A nanobody against phosphoribosyl-AMP cyclohydrolase

The surface this nanobody covers on phosphoribosyl-AMP cyclohydrolase from Actinomycetota has two parts. One is a short helix and loop at the start of the chain. The other is a helix end rich in charged residues, with an adjoining loop and a nearby strand.

The target sequence: MSDIEGVAPGEAVSVDVVAFGPDGLVPAVVVDEDDQVLMLAYMDAEALRRTLRDGRTWFYSRSRRTYWAKGETSGAVQEVRSVTTDCDGDALLVRVRQRGVGACHTGAWSCFMHPVLGQS

The starting nanobody: QVQLVESGGGMVQPGGSLRLSCAASGFTFSEYPMSWVRRAPGKGPEWVSYIAIGGTFTIYADSVKGRFTISRDNAKNTLYLQMNSLKPEDTALYYCARGDEGELFNADYWGQGTQVTVSS

Structure prediction before any mutation:
Amino acid sequence: MSDIEGVAPGEAVSVDVVAFGPDGLVPAVVVDEDDQVLMLAYMDAEALRRTLRDGRTWFYSRSRRTYWAKGETSGAVQEVRSVTTDCDGDALLVRVRQRGVGACHTGAWSCFMHPVLGQS
Amino acid sequence: QVQLVESGGGMVQPGGSLRLSCAASGFTFSEYPMSWVRRAPGKGPEWVSYIAIGGTFTIYADSVKGRFTISRDNAKNTLYLQMNSLKPEDTALYYCARGDEGELFNADYWGQGTQVTVSS
Repeated sequence: MSDIEGVAPGEAVSVDVVAFGPDGLVPAVVVDEDDQVLMLAYMDAEALRRTLRDGRTWFYSRSRRTYWAKGETSGAVQEVRSVTTDCDGDALLVRVRQRGVGACHTGAWSCFMHPVLGQS
Repeated sequence: QVQLVESGGGMVQPGGSLRLSCAASGFTFSEYPMSWVRRAPGKGPEWVSYIAIGGTFTIYADSVKGRFTISRDNAKNTLYLQMNSLKPEDTALYYCARGDEGELFNADYWGQGTQVTVSS
């Protein structure tokens, strides 16, 4: 009998390797196709599932206690190219094609615009 | 009711190409992620590739990366697998598999398969 139920892509993408924290969350660092960091946000297992299902980033908002799809209203959708974990599985790197003007609510391409120490 | 019908298999020489198709009916095709799974003679099932509902996020087993391309046409309810640079190791029965709503990489439905044979 050919039983293909439960066949998985191995280590290519497996949610079982993700070590969610005590609050059920993992930080997700989002980068563009040139590996420029765009933003940091949080995913629980359901946000990750939606991200993989839809091929666009879904996050969990700690302050609103709800899910949100990046760019759903603004059109600044983040189309997923890859999702990887770090060696401990406690952070995600999400490579995306960033649509629209950018990842930041301010309209900037990246949320990491302001130097803390300046250039001196 | 859910039907997945694979086609496009056949015999081909090493280095050749084939394009598999999977006709889906009995469900809203555009709402489900899809996979290809294969079973070689004397081996258990092996996941080959995955495509998200949006069609732009795809994942491949290492053994087929760079040679196979998964795609979908949601208007035609059809999943495709373009197979290039075929090797004898690609000989298998290839199944079209629908992703489960809870476990994206677990198939809840699959077809009868289409045979691909790569030999001199």

Every structure and outcome here is a computed view of the interface, and none comes from a laboratory measurement. Numbering runs sequentially along each chain, not by an antibody scheme. Target residues are always marked as such, and all others belong to the binder, whose variable loops are CDR1, CDR2 and CDR3. Each step mutates the current lead, initially the starting nanobody.

Problem: True or false: relative to the current lead, Ile53Tyr/Gly54Tyr/Gly102Asp is predicted to favor binding.

Solution: False; it is predicted to disfavor binding strongly. In the lead, Ile53 of CDR2 lies against target Arg53 and Asp54, while both glycines only graze the surface. The variant has no reliable placement, so we cannot tell which mutation is responsible.

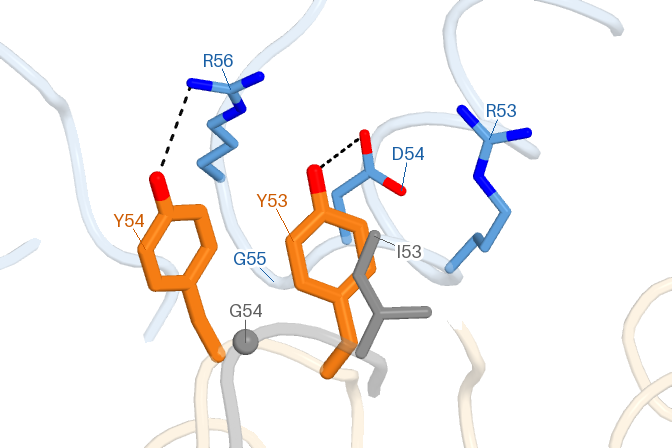
Ile53Tyr and Gly54Tyr near target Arg53, Asp54 and Arg56, with old side chains gray, new ones orange and target residues blue. Dashes in these pictures mark polar contacts in a single prediction; the description keeps to bonds found in a majority of the models.

Problem: Could Phe57Val cost the binder some of its predicted grip?

Solution: Yes, the modelled grip loosens greatly. Phe57 in CDR2 spans target Leu52, Gly55, Val80 and Arg81, whereas the valine variant finds no dependable pose. Valine is also hydrophobic, but probably too short to fill this site.

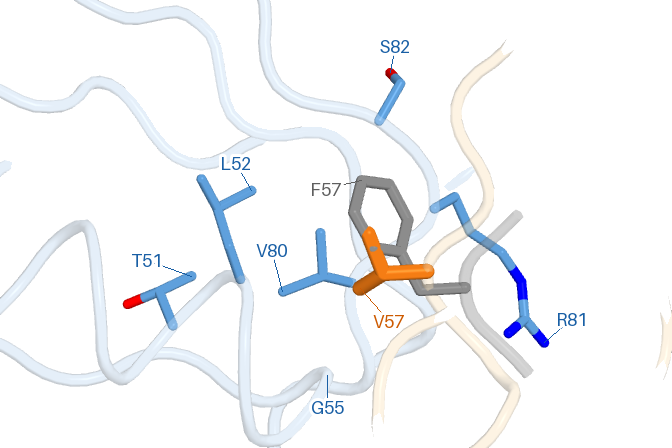
Phe57Val beside target Leu52, Gly55, Val80 and Arg81.

Problem: As we decide which designs to keep, should we expect Tyr50Glu to bind worse than the current lead?

Solution: Yes, far worse by prediction. Tyr50 in CDR2 hydrogen-bonds to the backbone of target Leu52, and the variant cannot be placed with confidence. Glutamate, shorter and charged, probably cannot reproduce that bond.

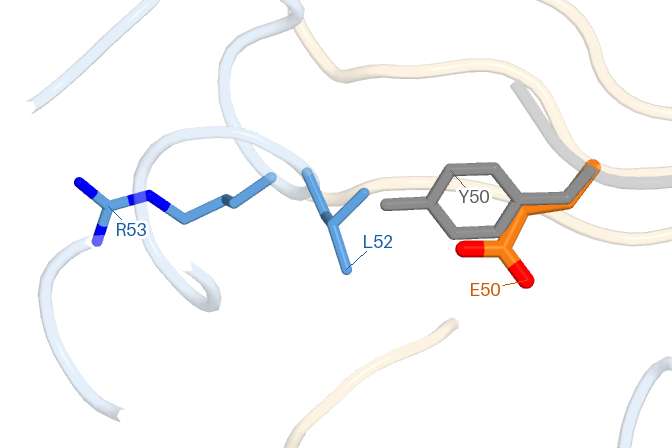
Tyr50Glu, laid onto the earlier design's pose, near target Leu52 and Arg53.

Problem: True or false: Gly54Phe is predicted to favor binding.

Solution: True; the predicted gain is large, and this becomes the current lead. Glycine at this CDR2 position only brushes target Asp54, but phenylalanine rests against target Asp54 and Arg56. The ring plausibly helps by covering more surface, and flat aromatic faces pair well with arginine.

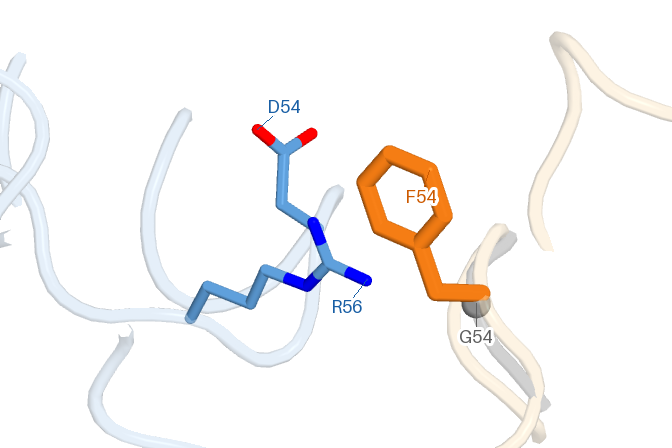
Gly54Phe beside target Asp54 and Arg56.

Problem: Could Ala52Ser/Phe54Tyr/Phe57Leu loosen the modelled grip?

Solution: No, it is predicted to tighten, and all three mutations carry forward. Positions 52 and 54 keep their partners. Leu57 holds target Leu52 and Gly55 but gives up target Val80 and Arg81. In the framework, Val37 gains target Val7 and Trp47 gains target Ala12. The binder may seat itself better, though this step credits no single mutation.

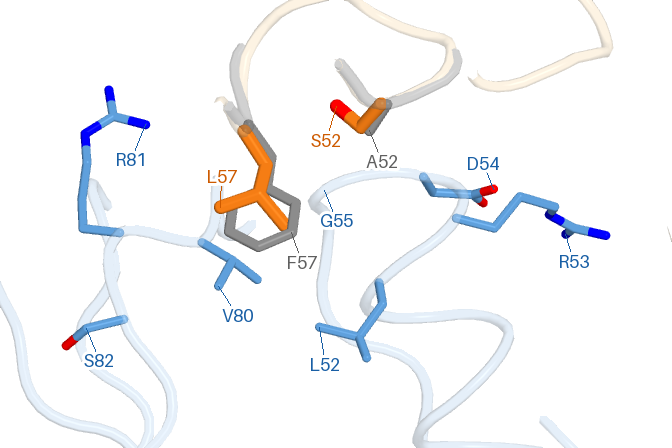
Phe57Leu and Ala52Ser near target Leu52, Asp54, Gly55, Val80 and Arg81.

Problem: Should we expect Tyr54Gly/Phe105Met to bind worse than the current lead?

Solution: Yes, the prediction is much worse. The pair removes one ring from target Asp54 and Arg56 and another, in CDR3, from target Pro9 and Val13. Either loss could matter, and no trustworthy pose emerges to show what replaces them.

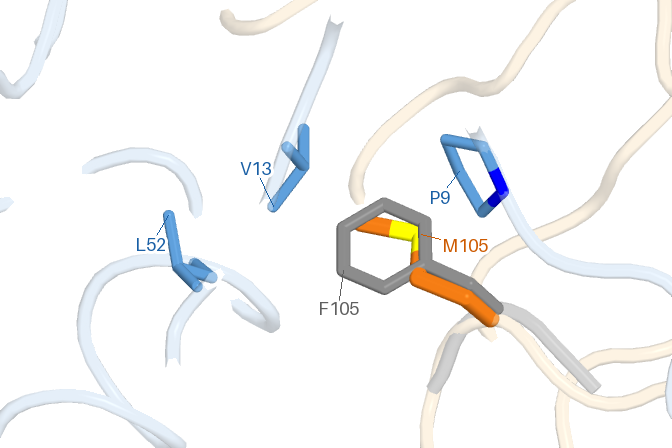
Phe105Met near target Pro9, Val13 and Leu52.

Problem: True or false: Tyr54Gly/Asn106Tyr would favor binding in the model.

Solution: False; predicted binding falls sharply. Asn106 in CDR3 only skims target Glu5 and Val7, and the variant's placement is too uncertain to read. A ring added there apparently cannot make up for the one removed from position 54.

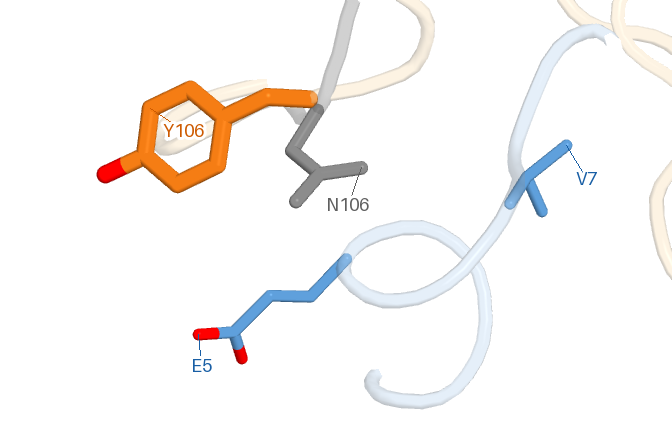
Asn106Tyr, laid onto the earlier design's pose, near target Glu5 and Val7.

Problem: Could Ile53Tyr/Phe105Trp/Ala107His cost the binder some grip?

Solution: Yes, the computed grip is far looser. Tyr53 keeps the isoleucine's contacts, and Trp105 adds target Ala8. Where alanine hardly reaches, His107 hydrogen-bonds to the backbone of target Ile4 and Glu5. Thr56 also gains a bond to target Gly55, while Pro45 loses target Ile4. These mostly added contacts do not explain the decline, though three larger side chains may strain the fit.

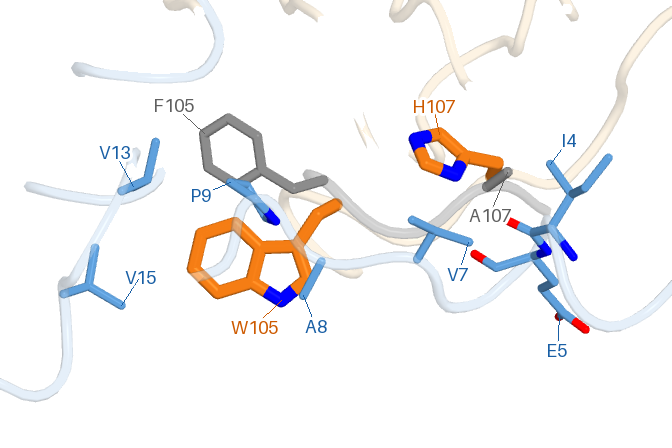
Phe105Trp and Ala107His near target Ile4, Glu5, Ala8, Pro9 and Val13.

Problem: In sorting our designs, should we expect weaker binding from Tyr54Glu/Leu104Asn?

Solution: Yes, far weaker in the model, with no credible pose. Leu104 in CDR3 lies against target Arg49, Leu52 and Arg53, whose hydrocarbon portions probably suit leucine better than polar asparagine. Glu54 might also be repelled by target Asp54.

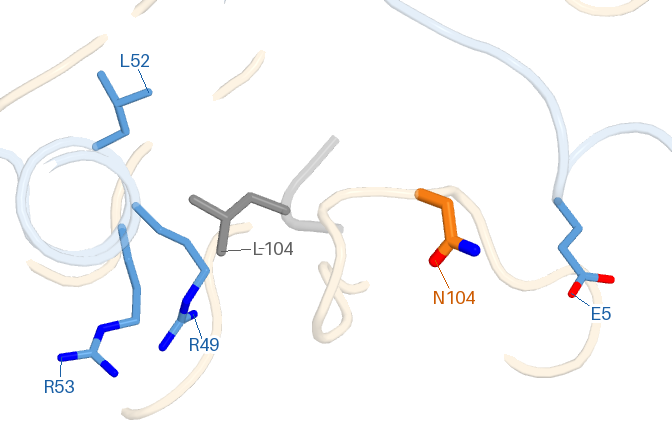
Leu104Asn, laid onto the earlier design's pose, near target Arg49, Leu52 and Arg53.

Problem: True or false: Ser52Ala/Gly102Lys is expected to favor binding.

Solution: True; predicted binding improves, and the pair joins the current lead. Ala52 touches target Asp54 as serine does, and Lys102, like glycine, scarcely meets target Arg49. The contacts reveal neither the reason nor which mutation helps.

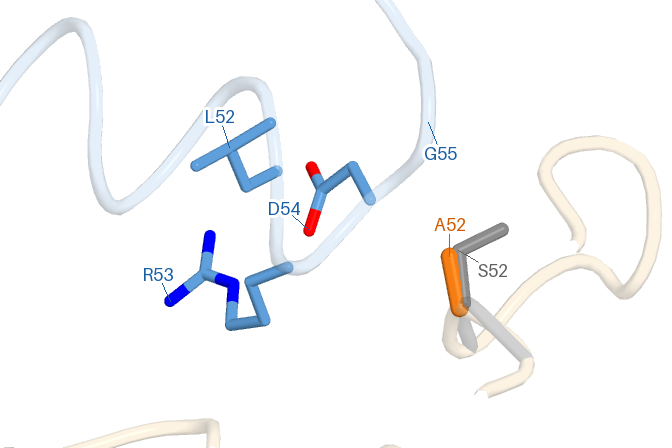
Ser52Ala near target Leu52, Arg53, Asp54 and Gly55.

Problem: Could Tyr54Gly/Lys102Ala weaken the binder's hold?

Solution: Yes, the predicted hold weakens greatly. Gly54 loses target Arg56 and only grazes target Asp54, which Ala52 also lets go. Position 102 stays marginal. Given the earlier result for Gly54Phe alone, the missing ring is the likelier cause.

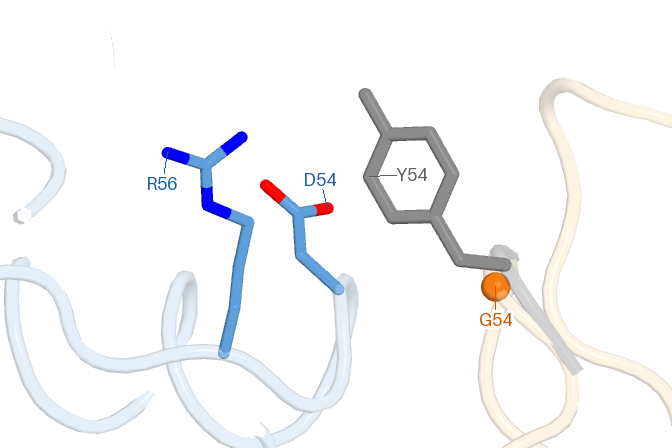
Tyr54Gly beside target Asp54 and Arg56.

Problem: Should Pro33Ala/Tyr54Arg be expected to bind worse than the current lead?

Solution: Yes, it is computed to bind far worse. Position 33 in CDR1 just brushes target Arg53 either way. Arg54 keeps the tyrosine's partners, adding a backbone hydrogen bond with target Asp54 and a salt bridge with target Glu79. However, its positive charge sits near target Arg56, and Ala52 loses its contact. Repulsion may outweigh the new bonds, although Pro33Ala could also alter its loop.

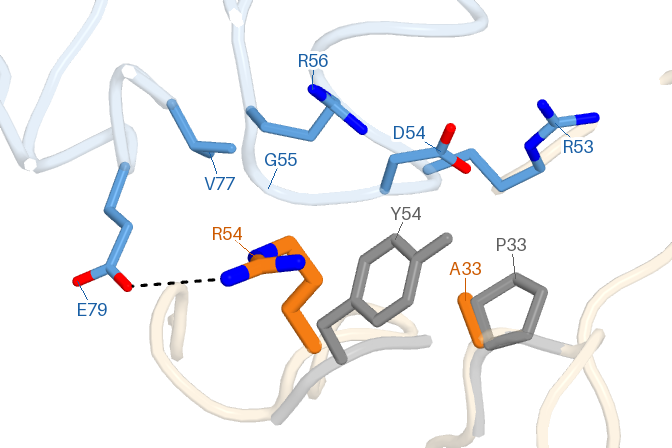
Tyr54Arg and Pro33Ala near target Arg53, Asp54, Arg56 and Glu79.

Problem: True or false: Tyr54Met/Thr56His/Leu57Trp is predicted to favor binding.

Solution: False; modelled binding suffers badly. Met54 retains the tyrosine's partners, adds a backbone bond and reaches target Glu79, which position 56 touches before and after. Trp57 trades target Gly55 for target Val80 and Arg81, and Ala52 leaves target Asp54. The contacts give no clear cause, but a flexible chain at 54 or excess bulk at 57 may unsettle CDR2.

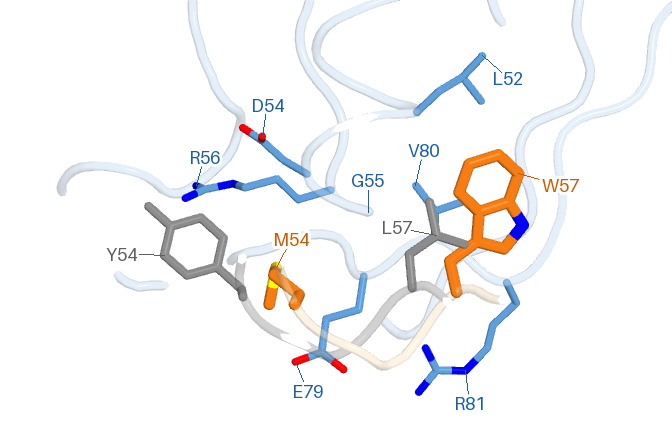
Leu57Trp and Tyr54Met near target Leu52, Asp54, Arg56, Glu79, Val80 and Arg81.

Problem: Could Leu57Phe cost the binder some of its grip?

Solution: Yes, the predicted grip loosens. Phenylalanine keeps target Leu52 and Gly55 and adds target Val80 and Arg81, so it touches more yet fares worse. This single mutation shows a preference for leucine, perhaps because its shape fits more comfortably.

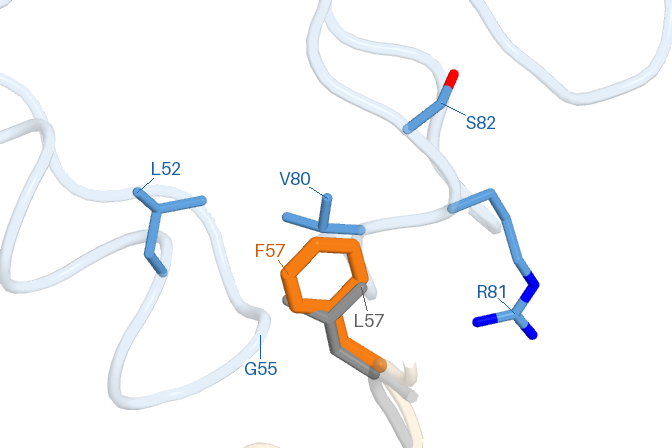
Leu57Phe beside target Leu52, Gly55, Val80 and Arg81.

Problem: As we choose what to keep, should we expect Ile53Gly/Leu104Gln to bind worse?

Solution: Yes, by a wide predicted margin. Gly53 preserves the backbone bond with target Arg53 but loses the packing on target Arg53 and Asp54. Gln104 bonds to the backbone of target Arg49, yet of leucine's packing partners it keeps only target Arg53. A new hydrogen bond seems poor compensation for so much nonpolar contact.

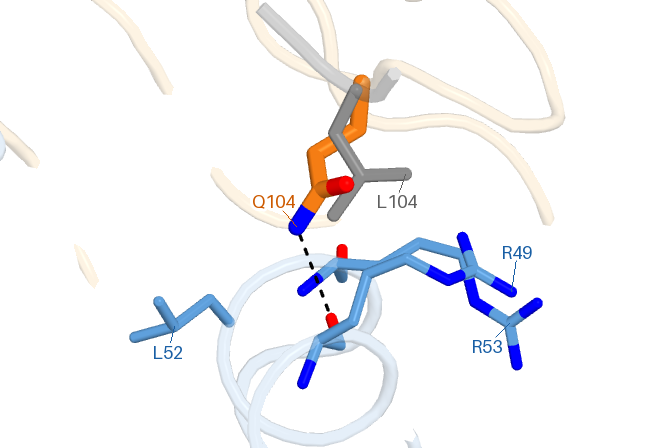
Leu104Gln beside target Arg49, Leu52 and Arg53.

Problem: True or false: Pro33Met would favor binding in the model.

Solution: False; it is predicted to disfavor binding. Proline skims target Arg53, and methionine adds only a faint touch on target Leu52. That target leucine gains Phe105 as a partner but loses Leu57. The longer side chain may disturb nearby packing, or CDR1 may miss proline's rigidity.

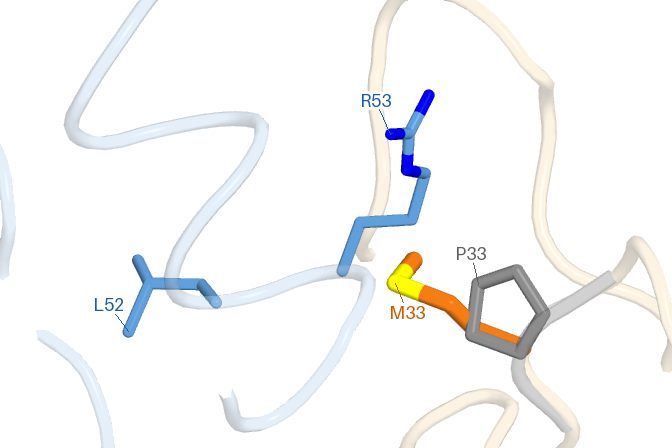
Pro33Met near target Leu52 and Arg53.

Problem: Could Tyr50Phe/Tyr54Pro/Ala107Val loosen the binder's hold?

Solution: Yes, the computed hold is much looser. Lacking the hydroxyl, Phe50 loses the bond to target Leu52. Pro54 keeps target Asp54 but not target Arg56, and Ala52 and Thr56 lose their contacts. Val107 now presses on target Ile4 and Phe105 on target Leu52, apparently too little to offset the losses in CDR2.

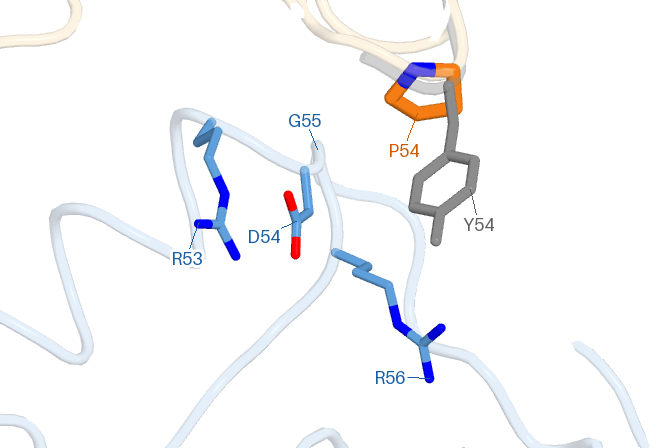
Tyr54Pro near target Arg53, Asp54, Gly55 and Arg56.

Problem: Should we expect Tyr54Gly/Asn106Tyr/Ala107Leu to bind worse than the current lead?

Solution: Yes, predicted binding is far worse. Gly54 makes no lasting contact, and Thr56 leaves target Glu79. At positions that contribute little in the lead, Tyr106 and Leu107 both touch and hydrogen-bond to target Glu5, while Lys102 gains a backbone bond to target Arg49. Again, additions in CDR3 seem unable to replace the ring at 54.

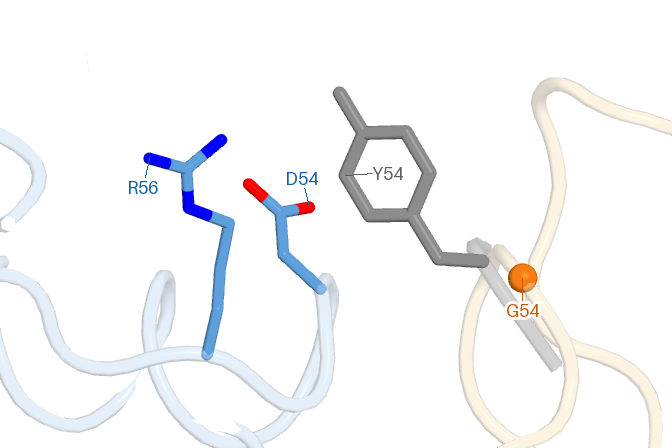
Tyr54Gly near target Asp54 and Arg56.

The best design overall is the lead produced by Ser52Ala/Gly102Lys. It differs from the start by Gly54Tyr/Phe57Leu/Gly102Lys and is predicted to bind far better, with a confidently modelled interface.

Its sequence: QVQLVESGGGMVQPGGSLRLSCAASGFTFSEYPMSWVRRAPGKGPEWVSYIAIYGTLTIYADSVKGRFTISRDNAKNTLYLQMNSLKPEDTALYYCARGDEKELFNADYWGQGTQVTVSS

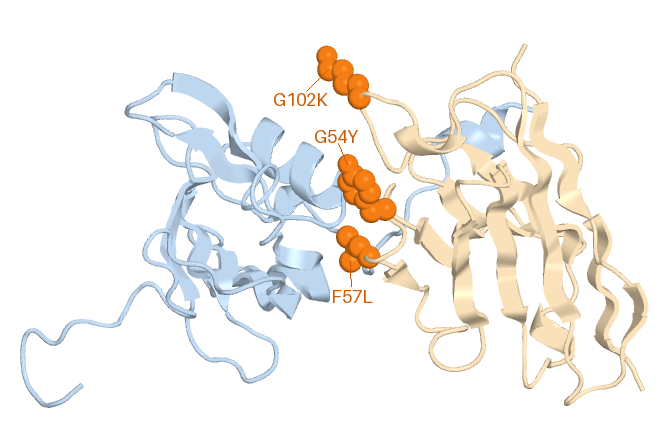
The whole final complex, with the target pale blue, the binder pale orange and side chains that differ from the start as orange spheres.

What does this target want from a binder? The predictions most clearly favor an aromatic ring at 54, against target Asp54 and Arg56, and a medium-sized hydrophobic side chain at 57, where leucine beats phenylalanine and valine does poorly. They also favor Tyr50, with its bond to the backbone of target Leu52, and proline over methionine at 33. Ile53, Leu104 and Phe105 supply nonpolar packing that appears worth keeping, though their evidence, like that for Lys102, comes only from combined mutations.

The framework, never mutated here, covers the start of the target chain through Val37, Pro45, Trp47, Tyr95 and Trp110, with a salt bridge from Arg39 to target Asp3. The predictions disfavor variants that put glycine, proline or a charge at 54, make 104 polar, or add bulk at several positions together, even when they gain new contacts.